# Shaping a nanobody against 2-iminobutanoate/2-iminopropanoate deaminase

The target is 2-iminobutanoate/2-iminopropanoate deaminase: MSSIIRKIINTSKAPAAIGPYSQAVVVDRTMYVSGQLGMDPASGQLVEGGVQAQTKQALVNMGEILKEAGCGYDSVVKTTVLLADMNDFVSVNDVYKTFFSSSFPARAAYQVAALPRGGLVEIEAVAVLGPLTEVS

The starting nanobody, numbered sequentially along its chain, is: QVQLQESGGGLVQPGGSLRLSCAASGFTFDAYAMSWVRQAPGEGREWVSSITWNGKYTYYADSVKGRFTIARDNVKNTLYLLMDSLKSDDTAVYYCARGGKGSTSRLASWGQGTQVTVSS

This is the structural model for those sequences.
Amino acid sequence: MSSIIRKIINTSKAPAAIGPYSQAVVVDRTMYVSGQLGMDPASGQLVEGGVQAQTKQALVNMGEILKEAGCGYDSVVKTTVLLADMNDFVSVNDVYKTFFSSSFPARAAYQVAALPRGGLVEIEAVAVLGPLTEVS
Amino acid sequence: QVQLQESGGGLVQPGGSLRLSCAASGFTFDAYAMSWVRQAPGEGREWVSSITWNGKYTYYADSVKGRFTIARDNVKNTLYLLMDSLKSDDTAVYYCARGGKGSTSRLASWGQGTQVTVSS
């Protein structure tokens, strides 16, 4: 009888988990990535340049967490995009599509009342580790 | 060019042990996650195990969990699979495969394979 294996993923190349959460958790082959803000991991500040700059930095932060776990953007099967303003959705998509260029994840996107630190965008993800076979 | 050469396969009795090696060249080994995949006769490829670029995290298929150990030596550019408590169901060609540096659900490069046969 074996137990289910749970791993905590942590890297200094993404913003530290300041609070009661992990950057990501892996259970068996399923990876749950915490919502990423457009925050520079070194300074701890939101990047300048508006929602597109914050989207890029959030996805770069996600990528460092994915890499630490041994996978990448193509491992991502689901994202949730939280917006401070739904009018930003097209601008966010223009950046988002450069990270998820094929086999796009399933996605929800919606406006929230507020994001931490006054962020303009937050993106969380679910990924699956190891090789996947695409079927059509 | 990426080269992966597996070795260490052979014939072993049930309950026995083997250590597979994979020599890697033609790329920055410690920048990539690495995997073992196997293919039994007449079957598709089955993922066995993966290890992160720095060795910090390891992952195993349920069928081998507790019996196999993946390891890497980033100085020697070598990936290992330590196989204990071997069963007849472990009989397969074992391939070393490179994960991607932003790669994902598909393994990008493969070795030639090494045969493991478990029979009484």

All structures and binding effects here are computed predictions, and none has been measured.

## CDR2 and CDR3 at the target surface

The first design, Y57W/G102Y, comes out ahead of the starting nanobody in the prediction. The start has no reliable placement on the target, but now Trp57 in the binder's CDR2 loop rests on the target's strand residues Lys7 and Ile9, while Tyr102 in CDR3 meets target Lys67 on a helix. Both rings plausibly cover nonpolar surface, including the lysines' hydrocarbon stems, though neither earns the credit alone. This design becomes the reference, the running best on which further swaps are made.

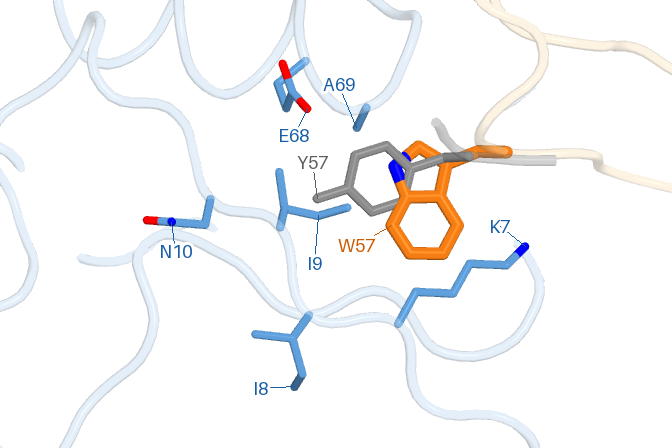
Y57W near target Lys7, Ile8 and Ile9, with the old side chain gray, the new one orange and target residues blue. Dashes in these pictures mark polar contacts in a single prediction; the text goes by what most predictions agree on, which may be fewer bonds.

With Y59F/Y102E, the predicted effect is strongly negative. In the reference, Tyr59 of CDR2 lies against target Lys7 and Leu129 and hydrogen bonds to the backbone of target Ala69. Phenylalanine lacks the hydroxyl for that bond, and glutamate replaces the ring at 102 with a charge. Either could explain why the nanobody no longer docks convincingly.

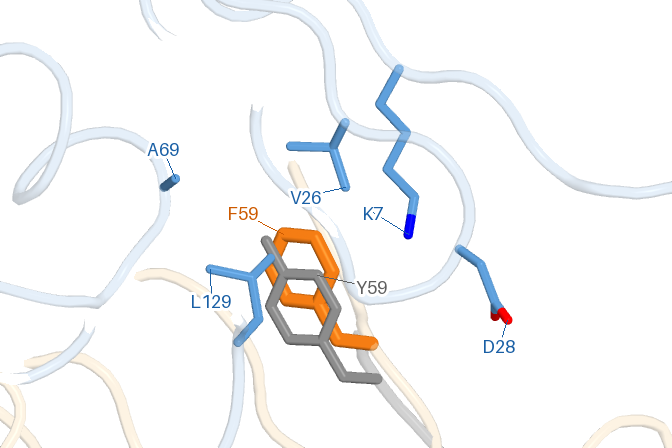
Y59F beside target Lys7, Ala69 and Leu129.

Y59W/L107W falls far behind in the prediction. Tryptophan replaces both Tyr59 and the CDR3 leucine that touches target Pro131, and no dependable arrangement emerges. The larger rings may not fit, but their separate costs are unknown.

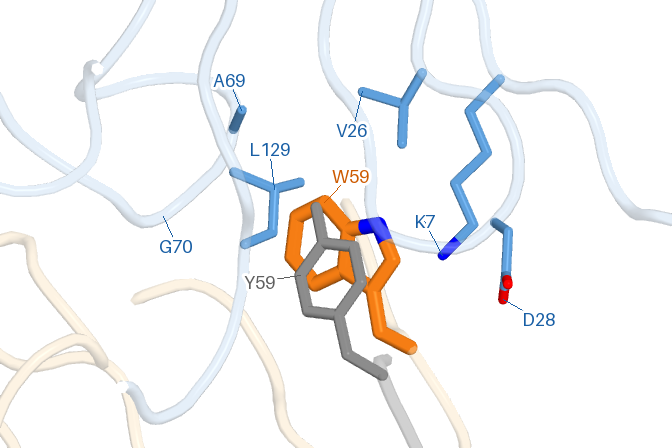
Y59W among target Lys7, Ala69, Gly70 and Leu129.

Y59F/T104M also has a large negative predicted effect. Besides removing the tyrosine hydroxyl, it takes away the binder's Thr104 side chain, which hydrogen bonds to the target backbone at Gly70 and Gly130. Neither replacement can make the same bonds, which may be why the placement becomes uncertain.

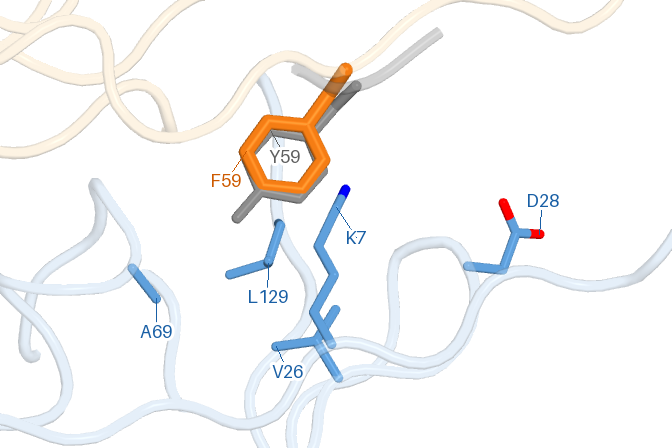
Y59F with target Lys7, Val26, Ala69 and Leu129.

## Around target Lys67, Ala69 and Cys71

S103Y alone comes out behind in the prediction. The binder's small Ser103 sits against target Cys71, and with tyrosine there the complex has no clear geometry. A ring may be too bulky for this spot.

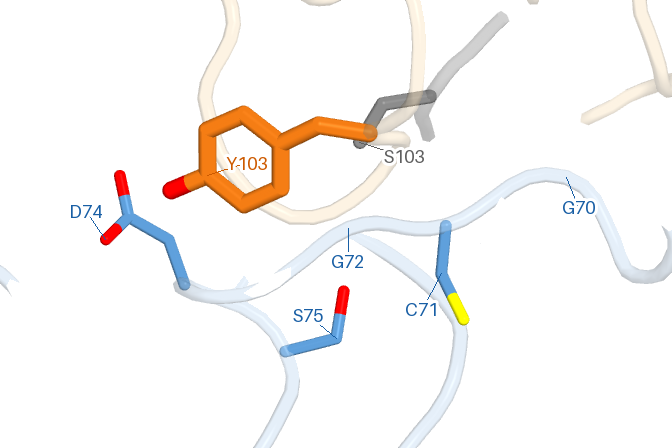
S103Y near target Cys71, Gly72 and Asp74.

For Y59F/L107Y, the predicted effect is sharply negative. The binder gives up the hydroxyl facing target Ala69 and the leucine on target Pro131, and cannot be placed reliably. Every Y59F design has fared badly, which points toward the hydroxyl, although each carries a second swap.

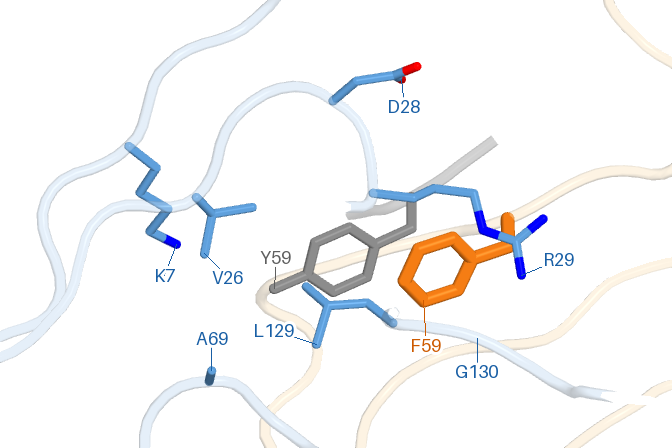
Y59F amid target Lys7, Arg29, Ala69 and Leu129.

W53K/S103L lands far behind in the prediction. The reference sets Trp53 of CDR2 against target Lys67 and its Ser103 against target Cys71, whereas this design finds no settled position. Lysine might repel Lys67, and leucine might crowd Cys71.

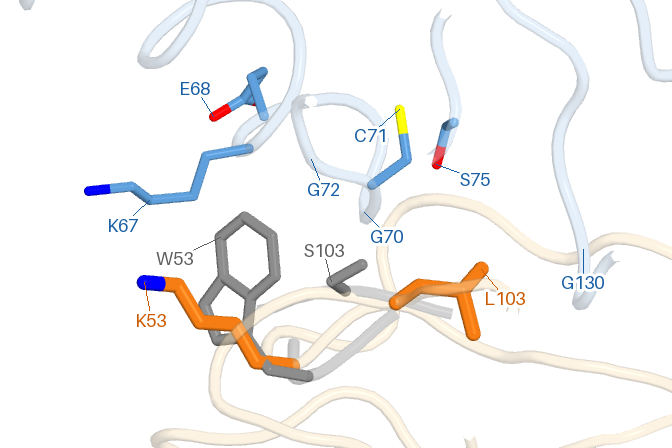
W53K/S103L with target Lys67, Glu68 and Cys71.

Y102F comes out about level in the prediction. Phenylalanine still leans on target Lys67, and its backbone adds a hydrogen bond to that of target Cys71. The hydroxyl at 102 therefore seems dispensable, but with no clear gain the reference keeps tyrosine.

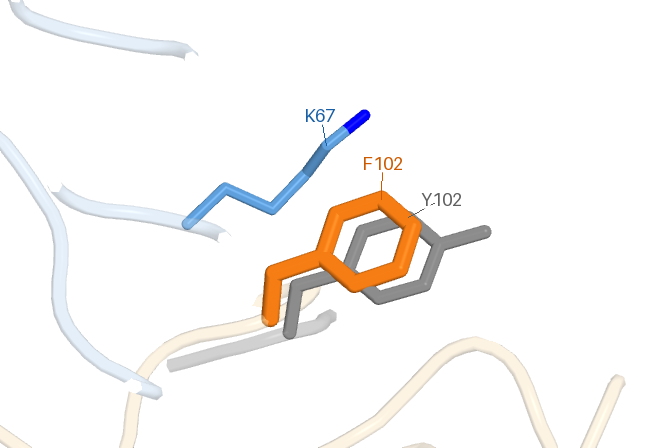
Y102F beside target Lys67.

The predicted effect of W57D/S103H is strongly negative. A short, charged aspartate replaces the broad ring over target Lys7 and Ile9, while histidine brings a ring to the spot beside target Cys71. Lost nonpolar contact, crowding or both could account for the uncertain docking.

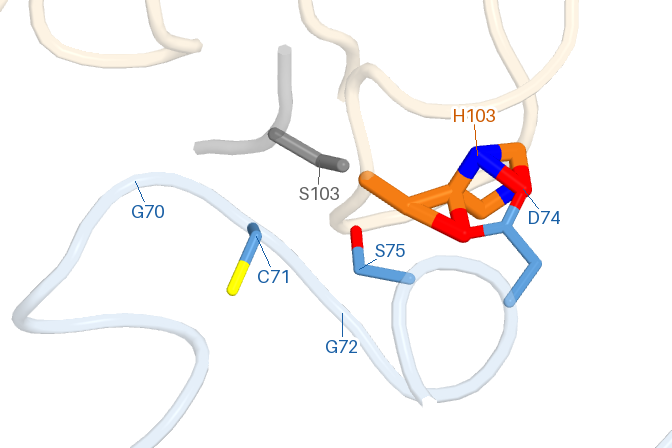
S103H near target Cys71, Gly72 and Asp74.

Y102I drops behind in the prediction. The contact with target Lys67 gives way to a poorly defined complex. Since phenylalanine is tolerated, hydrophobicity alone seems insufficient: a flat ring probably suits the lysine better than a branched chain does.

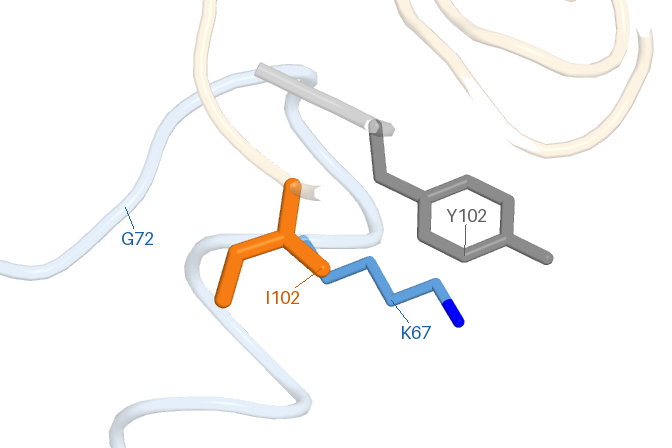
Y102I with target Lys67 and Gly72.

## Along the target backbone near Gly70

T104A has a positive predicted effect and joins the reference. Alanine keeps the main-chain hydrogen bond with target Gly70 but gives up threonine's side-chain bonds to target Gly70 and Gly130. The contacts do not explain the gain. A buried hydroxyl must shed its water, so those bonds may not have repaid their cost.

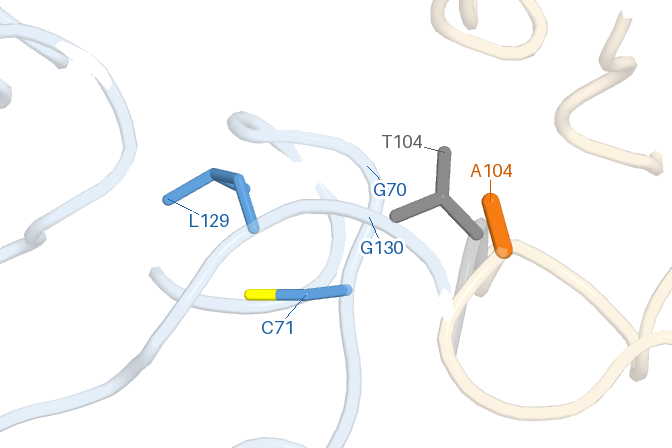
T104A beside target Gly70, Cys71 and Gly130.

W57Y/A104G comes out behind this new reference in the prediction. The binder's Tyr57 leaves target Lys7, touches Ile9 and Glu68, and hydrogen bonds to the backbone of Ile8 and Asn10. In CDR3, Gly104 bonds to target Asp74 instead of Gly70, Ser103 trades target Cys71 for Asp74, and Ser105 gains contact with target Leu132. New hydrogen bonds do not guarantee improvement, and either the smaller ring or the more flexible glycine could be responsible.

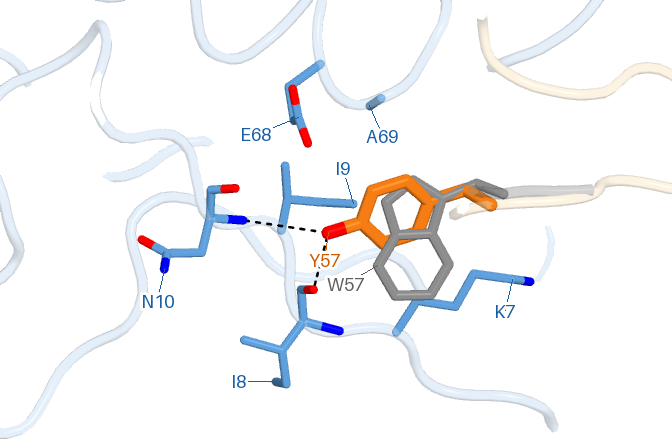
W57Y among target Lys7, Ile8, Ile9, Asn10 and Glu68.

Y59P leaves the design far behind in the prediction. Proline cannot reproduce tyrosine's reach to target Lys7, Leu129 and Ala69, and the nanobody loses its defined placement. This single swap shows that position 59 matters, though proline may also distort the binder's backbone.

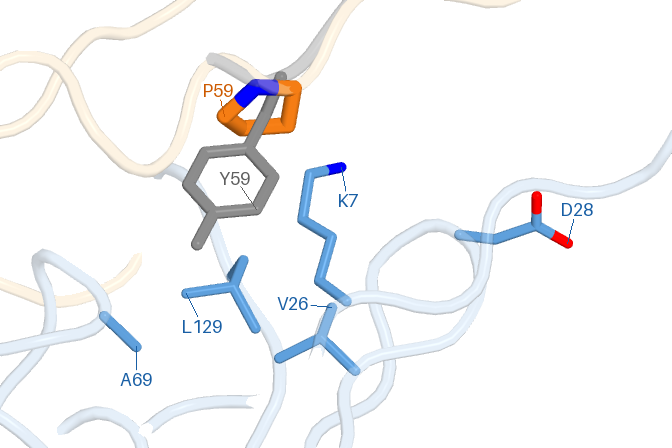
Y59P laid onto the reference's pose, near target Lys7, Ala69 and Leu129.

## CDR3 beside target Asp74, Ser75 and Leu132

S103N comes out ahead in the prediction and is carried forward. Like serine in the current reference, asparagine touches target Cys71 and hydrogen bonds to the Gly72 backbone. It also bonds to target Asp74, and the binder's Ser105 gains a bond to target Ser75. A modestly longer polar group appears to reach a new partner without the bulk of a ring.

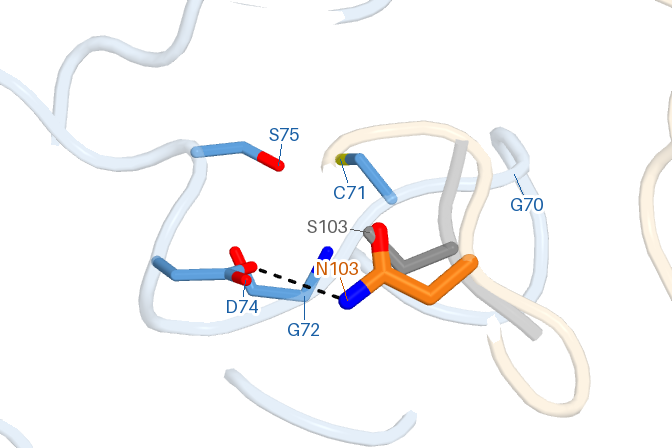
S103N with target Cys71, Gly72, Asp74 and Ser75.

With Y102M/N103W, the predicted effect is heavily negative. The ring on target Lys67 and the amide bonded to target Gly72 and Asp74 both disappear, and no trustworthy docking remains. This fits the apparent preference for a ring at 102 and a compact residue at 103, without separating the two.

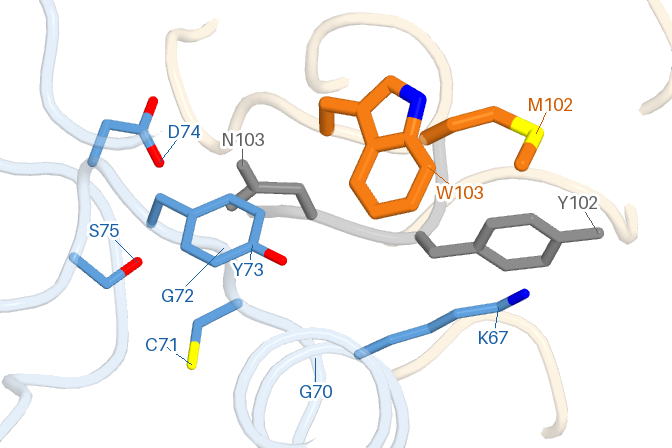
Y102M/N103W laid onto the reference's pose, near target Lys67, Cys71 and Asp74.

K101P/S105T moves ahead in the prediction and becomes the reference. Threonine retains serine's hydrogen bond to target Ser75 and its main-chain bond with Leu132, and now also nestles against Asp74 and Leu132. Elsewhere, binder Thr52 gains contact with target Ala69, and binder Arg106 with Asp74. Neither residue at 101 touches the target consistently, so the benefit could come from proline stiffening the loop, threonine's extra methyl, or both.

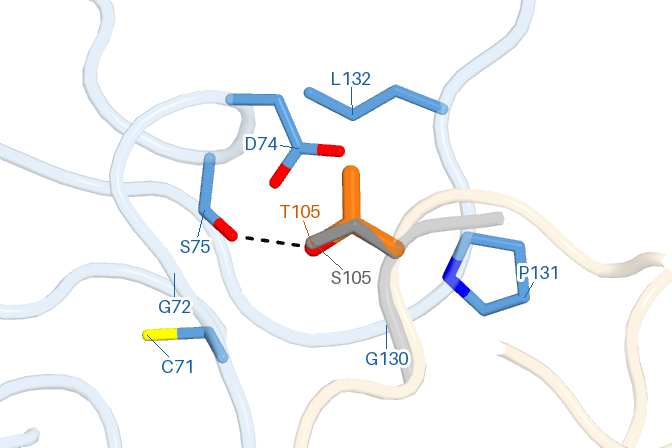
S105T beside target Asp74, Ser75 and Leu132.

T58A/T105Y has a large negative predicted effect. In CDR2, Ala58 keeps the backbone hydrogen bond to target Lys7. Binder Tyr105, however, abandons target Asp74, Ser75 and Leu132 for Cys71 and the Leu129 to Pro131 stretch. The binder's Asn103 loses its bond to target Gly72, and its Arg106 and Leu107 lose their packing against target Asp74 and Pro131, respectively. This suggests that the large ring displaces CDR3, although T58A may contribute.

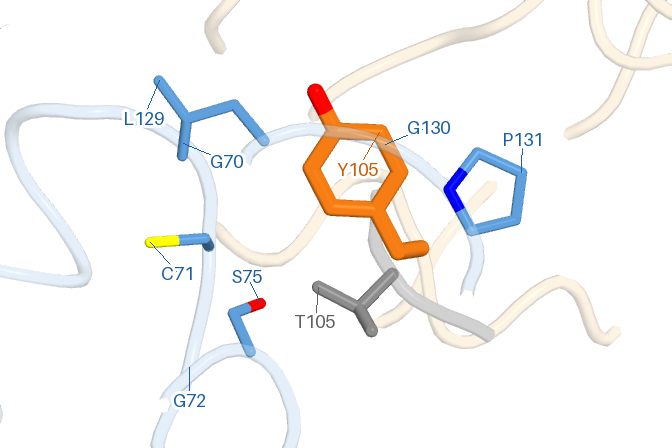
T105Y near target Cys71, Leu129, Gly130 and Pro131.

## The whole interface

The best design carries Y57W/K101P/G102Y/S103N/T104A/S105T. It comes out far ahead of the start in the prediction, with a confidently modelled interface.

Its sequence is: QVQLQESGGGLVQPGGSLRLSCAASGFTFDAYAMSWVRQAPGEGREWVSSITWNGKWTYYADSVKGRFTIARDNVKNTLYLLMDSLKSDDTAVYYCARGGPYNATRLASWGQGTQVTVSS

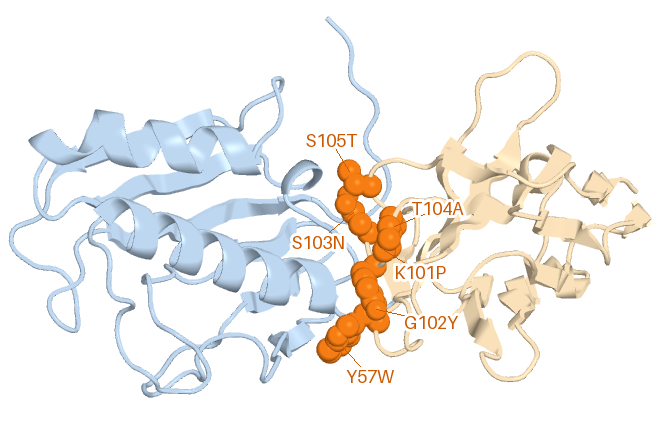
The final complex, with the target pale blue, the binder pale orange and side chains that differ from the start as orange spheres.

In CDR2, the predictions favor aromatic residues: Trp57 across target Lys7, Ile8 and Ile9, and Tyr59 against target Lys7 and Leu129 with its hydroxyl bonded to the Ala69 backbone. In CDR3, they favor a ring at 102, either tyrosine or phenylalanine, on target Lys67. Compact residues follow it: polar Asn103 for target Gly72 and Asp74, small Ala104 by target Gly70, and Thr105 for target Ser75 and Leu132.

Unchanged binder residues complete the modelled interface, though none is tested alone. Leu107 meets target Pro131, and Arg106 forms salt bridges with target Asp74 and Glu134. From the framework, Trp47 covers target Arg29, Gly130 and Pro131, while Lys65 pairs with target Asp28.

The predictions argue against proline at binder position 59, isoleucine at 102 and tyrosine at 103. Paired swaps also caution against other replacements for Tyr59, charges in place of Trp53 or Trp57, bulky side chains from 103 to 105, and large rings at 107. Overall, they favor rings over the target's Lys7 and Lys67, with compact side chains where CDR3 runs close to the target backbone.